Designing a minibinder for a bacterial DNA glycosylase

The target is a putative bacterial 3-methyladenine DNA glycosylase.

Target sequence: MNLLSQDIFSLSTIDFAKRILGCSLIYENKEISLGGIITEVEAYTEEDPACHAYLGKKTKRNAPMFAKAGTIYMYMIYGMYYCLNIVTEEEGRGCAVLIRSIDPKYNIEIMQENRKLSSSKNISNGPGKLVQALSIPMSLNGQMFNESSLKILDAGGDVKEIESSSRIGIAKGKELPWRFVCRL

Starting binder: MTVEELLERLEKYLEKLKQEREQGQDTEEEEKAVRKFYEEVKELKAQGKINNEKDLAELPAKMLDEYDDYFQ

Co-folded model of the target and the binder:
Amino acid sequence: MNLLSQDIFSLSTIDFAKRILGCSLIYENKEISLGGIITEVEAYTEEDPACHAYLGKKTKRNAPMFAKAGTIYMYMIYGMYYCLNIVTEEEGRGCAVLIRSIDPKYNIEIMQENRKLSSSKNISNGPGKLVQALSIPMSLNGQMFNESSLKILDAGGDVKEIESSSRIGIAKGKELPWRFVCRL
Amino acid sequence: MTVEELLERLEKYLEKLKQEREQGQDTEEEEKAVRKFYEEVKELKAQGKINNEKDLAELPAKMLDEYDDYFQ
Repeated sequence: MNLLSQDIFSLSTIDFAKRILGCSLIYENKEISLGGIITEVEAYTEEDPACHAYLGKKTKRNAPMFAKAGTIYMYMIYGMYYCLNIVTEEEGRGCAVLIRSIDPKYNIEIMQENRKLSSSKNISNGPGKLVQALSIPMSLNGQMFNESSLKILDAGGDVKEIESSSRIGIAKGKELPWRFVCRL
Repeated sequence: MTVEELLERLEKYLEKLKQEREQGQDTEEEEKAVRKFYEEVKELKAQGKINNEKDLAELPAKMLDEYDDYFQ
């Protein structure tokens, strides 16, 4: 198993975001692996007004963001969906990378069933979509990537081009080009 | 879950988002998306278009497809 090295989680938030494009995101239970290749991410740092931890503000929701690099940070949106983040930088800094899209690769039919879709389109091309597709439980919040059922593998696809742009769904910090998308 | 339970859950979530915004969180876009969804569910109920649990169970997936631009 080619797990992403722990040293990689300690990169700066922007470098880490770009580095995990093309890596495989895998949710494992005993007999089934669900997942795909990370193709879209967004970076959030304490200096960024769009970040949950802007100016180091700590809340019940964002407390995992201040843990060590590689911590799983999940939060509910819309009262029924979850977003998945990877905490970055040293403990005590509230920085993270949001995984926004994966290209589905493992047990795609099960991922489609988890999404309750009648077609194979749009399974995991959105942050709430991919968490639902993988059936990642909220109980992983605060645990560690690669030390839990949720793994990032340093293998998946050859990244040909990385494009940066404005992040989606934010009111402040729209000028920051911290959304990264790759082609495989 | 019933339509009434979904509407109540959305109302509670909107209040939570309002409190987070008052504490300085950037929730404005999410508040707009959730309120739009809330009003759409109310209209579907009033029109009788949510007739069974299957219709209701598919609404979250349809919301993600329609409102994806409002995710952070």

All structures and binding outcomes here are computed predictions, not measurements.

Does Y67H, in the binder's third helix, compromise binding? Yes, it is predicted to. The tyrosine only grazes target Y78, yet with histidine the binder cannot be placed reliably on the target. So slight a contact does not explain the loss. The starting design remains the incumbent, the best so far.

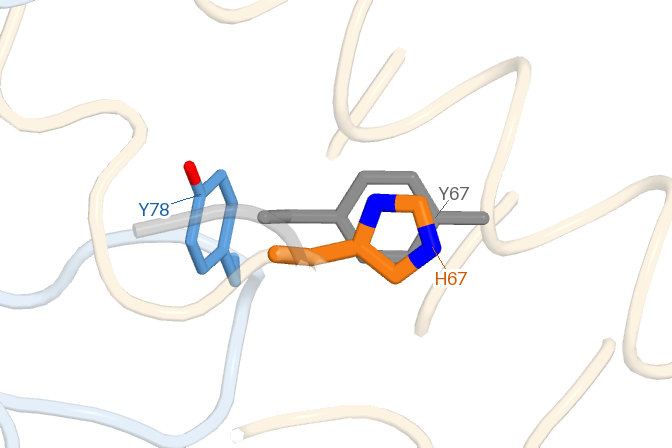
Y67H overlaid on the earlier pose near target Y78, with the old side chain gray, the new one orange and target residues blue. Dashes in these pictures mark polar contacts in a single prediction; the description keeps to bonds found in a majority of the models.

Is L64K, in the same helix, beneficial, detrimental or neutral? Detrimental, by prediction, so it is dropped. Leucine rests against target Y81 and K129, whereas the variant's placement is uncertain. Putting a positive charge beside K129 plausibly spoils a hydrophobic contact.

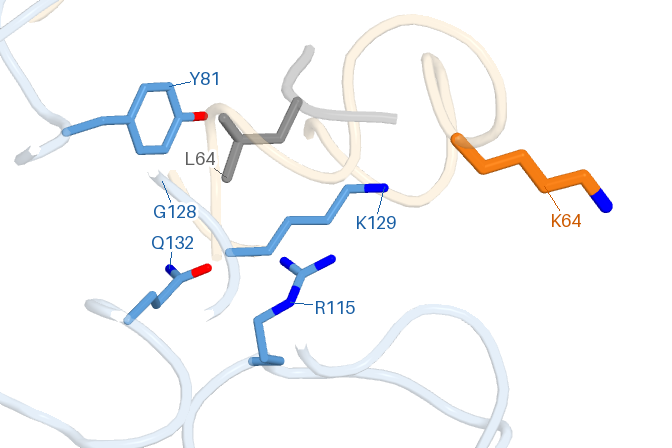
L64K overlaid on the earlier pose near target Y81, R115 and K129.

Would Q23E with P60R make the binder better? Probably, yes: predicted binding improves, and both are kept. In helix 1, position 23 trades a backbone hydrogen bond to target K57 for light contact with target T59 and K60. In helix 3, arginine retains proline's packing against target M80 and backbone bond to Y81, but not its packing on that tyrosine. Binder G24 and Q25 gain hydrogen bonds to target K57 and T59, so a better seated loop may contribute.

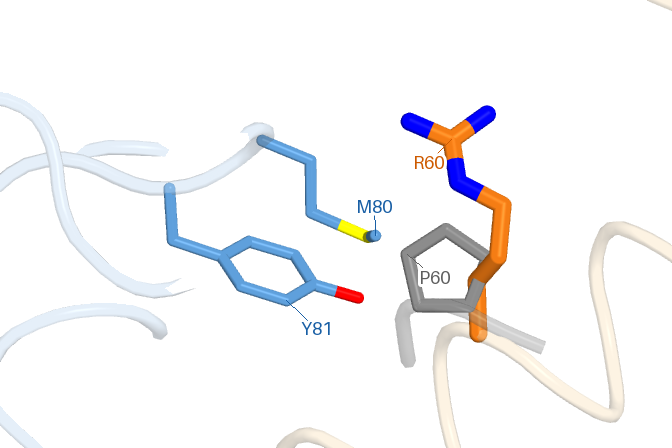
P60R beside target M80 and Y81.

Do the loop substitutions G24D and F71E strengthen or weaken the complex? They are predicted to do neither, and the incumbent stays. Aspartate replaces glycine's backbone bond to target K57 with a salt bridge, while glutamate gives up phenylalanine's packing among target I77, Y78, Y81, C83, P127 and G128. A gain may be offsetting a loss.

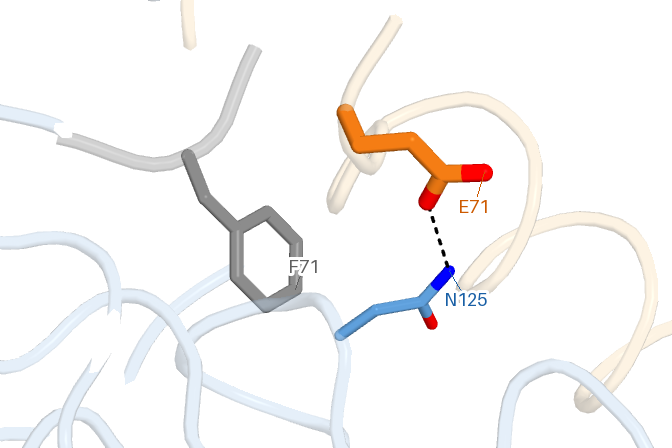
F71E near target N125, with the old binder overlaid on the new pose.

Does E20D with Y70W compromise binding? No, predicted binding matches the incumbent's, and neither is kept. In helix 1, the shorter aspartate loses the salt bridge to target R61. In helix 3, position 70 loses a backbone bond to target Y78, and tryptophan only brushes that residue and target G169. Neither lost bond seems essential here.

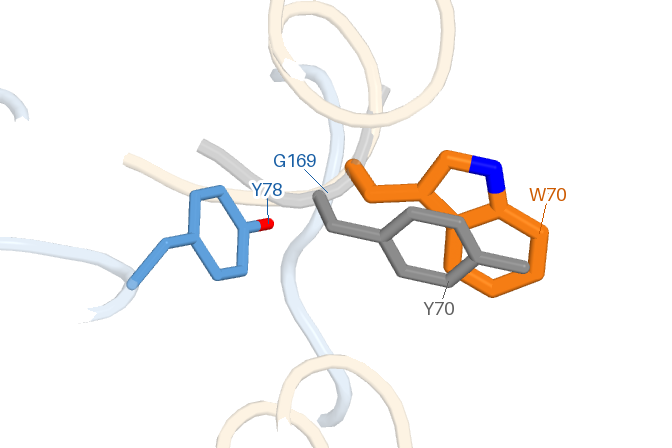
Y70W beside target Y78 and G169.

Is Y67H, now alongside Q23E and P60R, beneficial, detrimental or neutral? Beneficial in this prediction, and it is kept. Both the old and new rings lie against target Y78, but binder D69 gains a backbone bond to target R100, and binder Y70 settles against target G169. The substitution hurt earlier, so its value apparently depends on the rest of the binder.

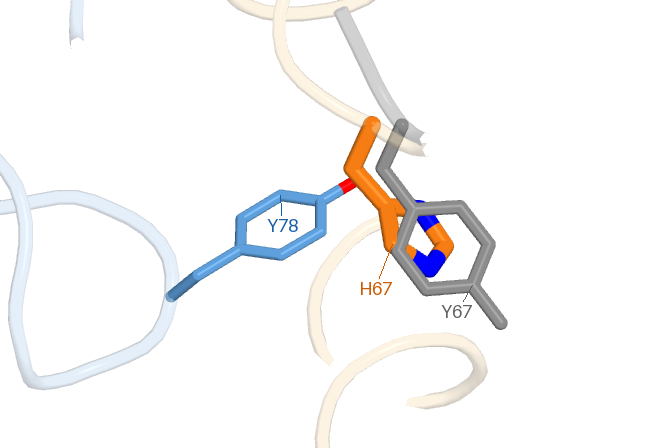
Y67H beside target Y78.

Would L64Q with Q72V make the binder better? Probably not; predicted binding is worse, and both are dropped. Glutamine at 64 touches target Y81 but loses leucine's contact with G128 and K129. At the binder's tail, valine forfeits hydrogen bonds to target A50, H52 and Y75, and packing against I170. Either loss could be responsible.

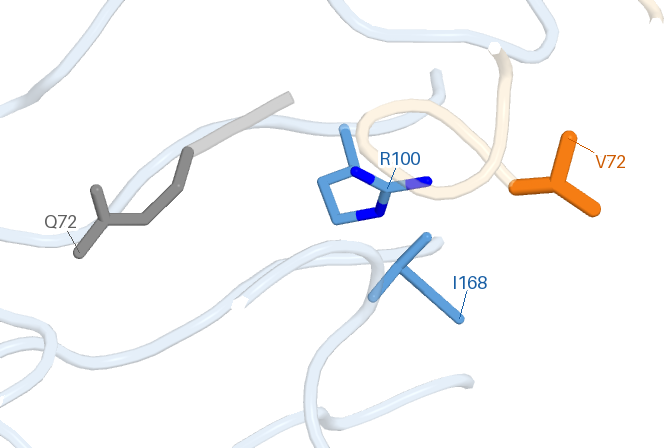
Q72V near target R100 and I168, with the old binder overlaid on the new pose.

Does A61Q with Q72N strengthen or weaken the complex? It strengthens the modelled complex, and both join the incumbent. Alanine in helix 3 makes no lasting contact, whereas the longer, polar glutamine hydrogen-bonds to target R115. Asparagine preserves the tail's backbone bond to target Y75 and bonds to the target backbone at I168 and G169 instead of A50.

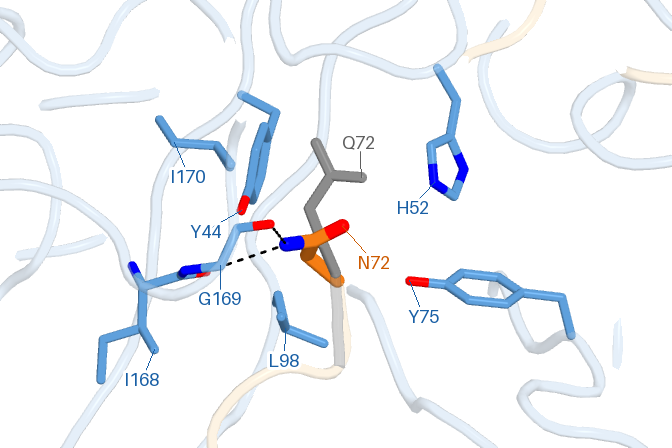
Q72N among target H52, Y75, I168, G169 and I170.

Does R9K, in helix 1, compromise binding? No, it is predicted to match the incumbent, which stays. Arginine skims target G79 and M80, and lysine skims these and M76. Keeping the charge at such a light contact probably changes little.

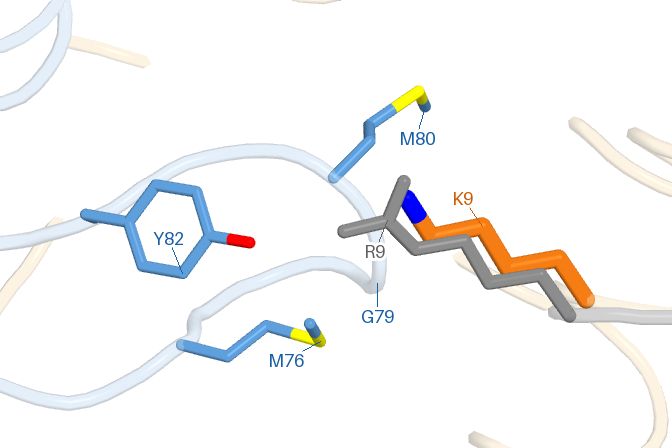
R9K near target M76, G79, M80 and Y82.

Is L10P with E20K beneficial, detrimental or neutral? Strongly detrimental, by prediction, so both are dropped. Proline loses leucine's faint contact with target Y78, G79 and M80 and, lacking a backbone amide hydrogen, may disrupt helix 1. Lysine replaces the salt bridge to target R61 with neighboring positive charges. Their shares of the damage cannot be separated.

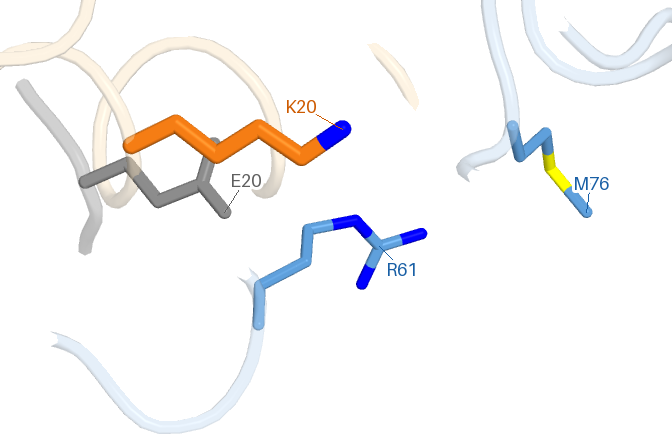
E20K near target R61 and M76.

Would Q25M with M63H make the binder better? Probably, yes: predicted binding improves, and both are carried forward. The loop glutamine hardly reaches target T59, while flexible, nonpolar methionine lies against both T59 and R61. In helix 3, histidine preserves packing against target Y78, M80 and Y81 and adds a hydrogen bond to Y81. Either gain could help.

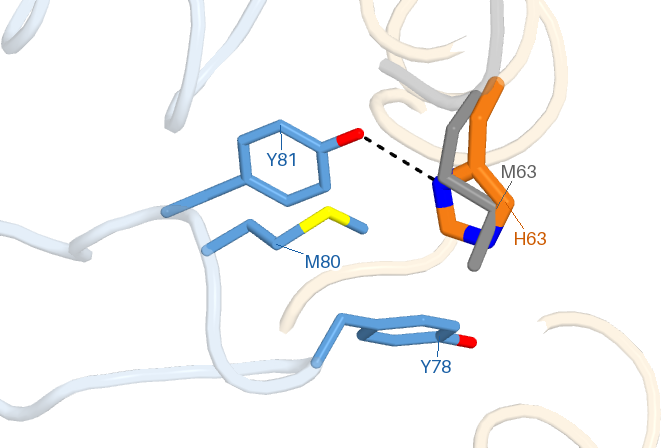
M63H beside target Y78, M80 and Y81.

Does E30K, in helix 2, strengthen or weaken the complex? Neither, in the prediction, so glutamate stays. Lysine loses the packing against target Y78 and the bond to its backbone, and brings a positive charge near target R61. New packing elsewhere, including binder L10 against target Y78, may compensate.

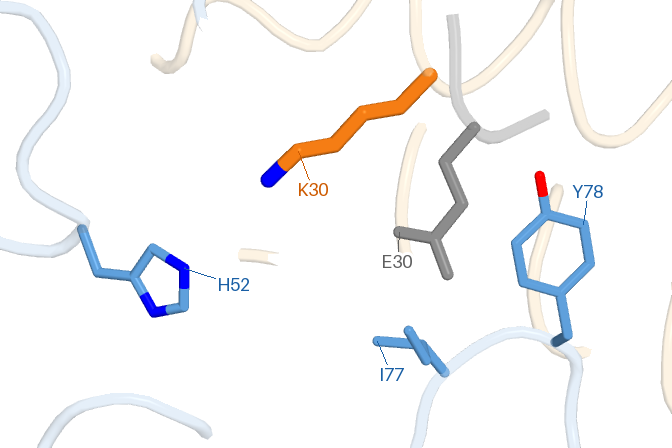
E30K near target H52, I77 and Y78.

Does L64V with D68E, both in helix 3, compromise binding? Yes, predicted binding falls sharply. Valine still touches target Y81 but loses the backbone bond to it and contact with G128 and K129. Aspartate nestles against target residues G126 through K129, bonding to the backbone of G128 and K129; glutamate loses those bonds and only grazes the area. Both substitutions conserve chemistry, which suggests that length and shape matter here.

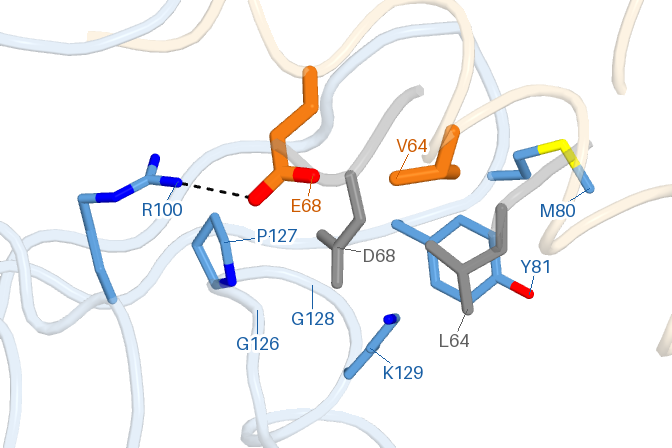
D68E and L64V near target Y81, R100 and G126 through K129.

Is N72Q beneficial, detrimental or neutral? Neutral, by prediction, so asparagine stays. Glutamine keeps the bonds to target Y75 and G169, exchanging the one to I168 for packing against I170. This reversal hints that A61Q supplied the earlier gain, although the binder has changed since.

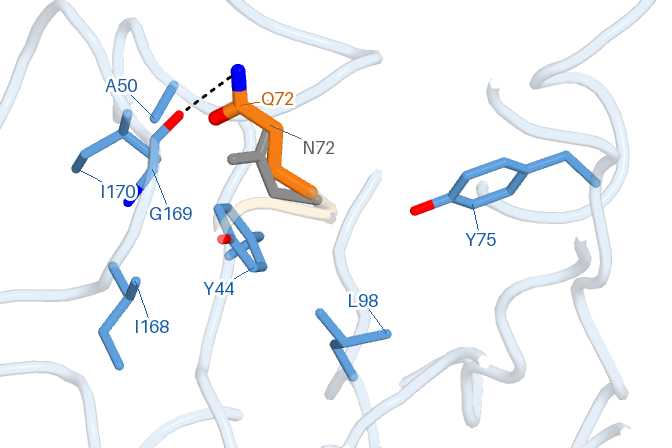
N72Q among target Y75, I168, G169 and I170.

Would E20D with N72T make the binder better? Probably not; predicted binding looks unchanged, and the incumbent stands. This time aspartate holds the salt bridge to target R61, though without glutamate's packing. Threonine keeps the backbone bond to target Y75 and replaces asparagine's other bonds with packing against target G169 and I170, apparently an acceptable exchange.

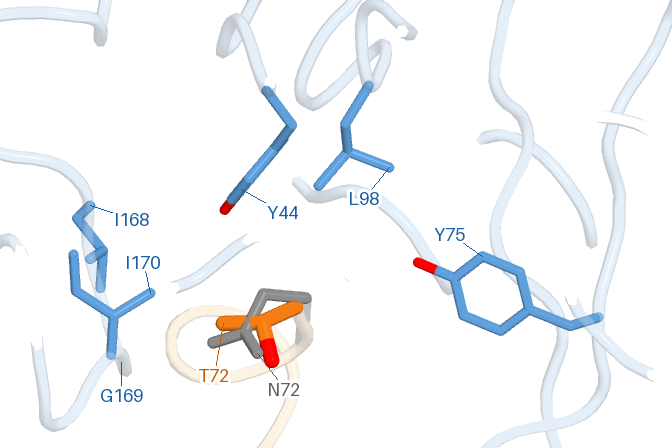
N72T among target Y75, I168, G169 and I170.

Does H63Y strengthen or weaken the complex? It is expected to do neither, and histidine stays. Tyrosine covers the same target residues, Y78, M80 and Y81, but hydrogen-bonds to the backbone of Y78 instead of to Y81. Either polar ring seems to suit this patch.

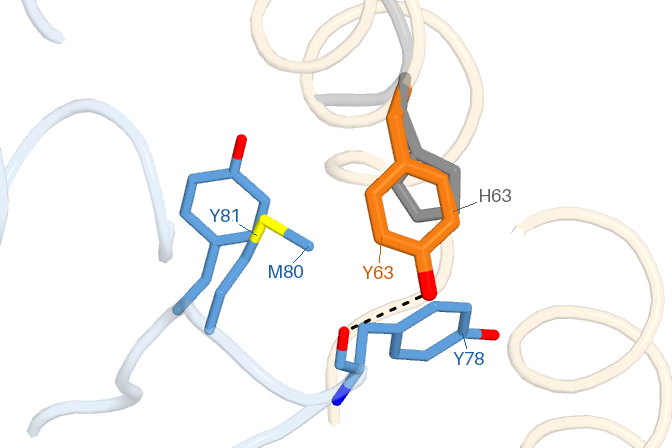
H63Y beside target Y78, M80 and Y81.

Does E20R with D68N compromise binding? Yes, the prediction is worse, and both are dropped. Arginine puts a like charge against target R61 where glutamate forms a salt bridge. Asparagine keeps the bonds to the target backbone at G128 and K129, but loses aspartate's charge and its contact with target P127. Removing acids near basic target residues is a plausible cause.

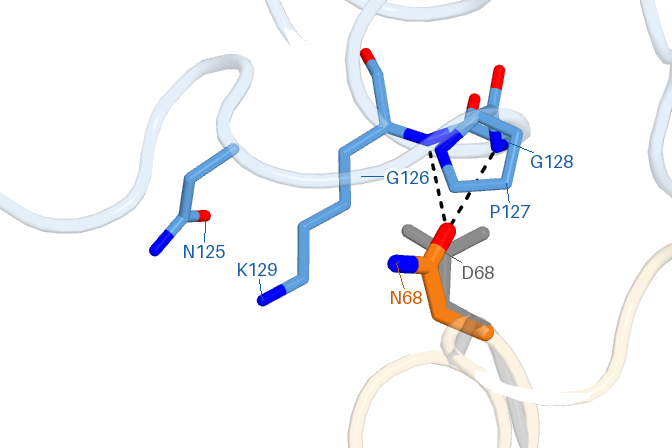
D68N beside target N125 through K129.

The best design carries Q23E, Q25M, P60R, A61Q, M63H, Y67H and Q72N, and is predicted to bind far better than the start, with a confidently modelled interface.

Final binder: MTVEELLERLEKYLEKLKQEREEGMDTEEEEKAVRKFYEEVKELKAQGKINNEKDLAELRQKHLDEHDDYFN

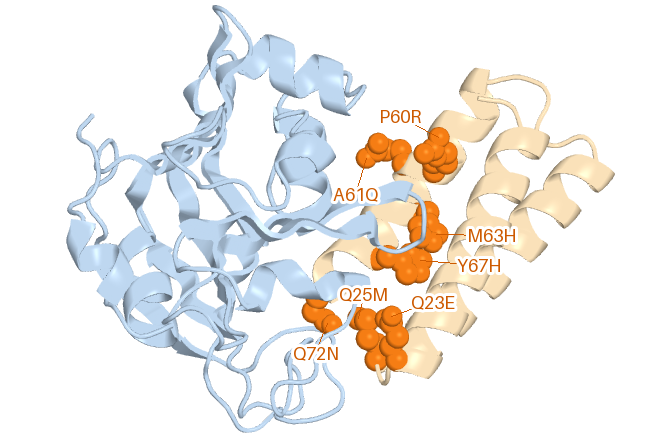
The final complex, with the target pale blue, the binder pale orange and side chains that differ from the start as orange spheres.

The predictions favor a binder that surrounds target Y78, M80 and Y81 with rings and nonpolar side chains, here including binder Y13, H63, L64, H67 and F71. Position 63 suits a ring that can hydrogen-bond, while histidine at 67 helps only in the right context. Leucine at 64 and aspartate at 68 look best against target G128 and K129: every variant altering either fares worse, though only L64K is tested alone.

Around that core, the predictions favor an acid at binder position 20 and methionine at 25 facing target R61, glutamine at 61 reaching target R115, and a polar residue at 72 that preserves the backbone bond to target Y75, with most of this evidence coming from paired substitutions. They argue against positive charge at binder positions 20 and 64, proline within helix 1, and changes in side-chain length at 64 and 68.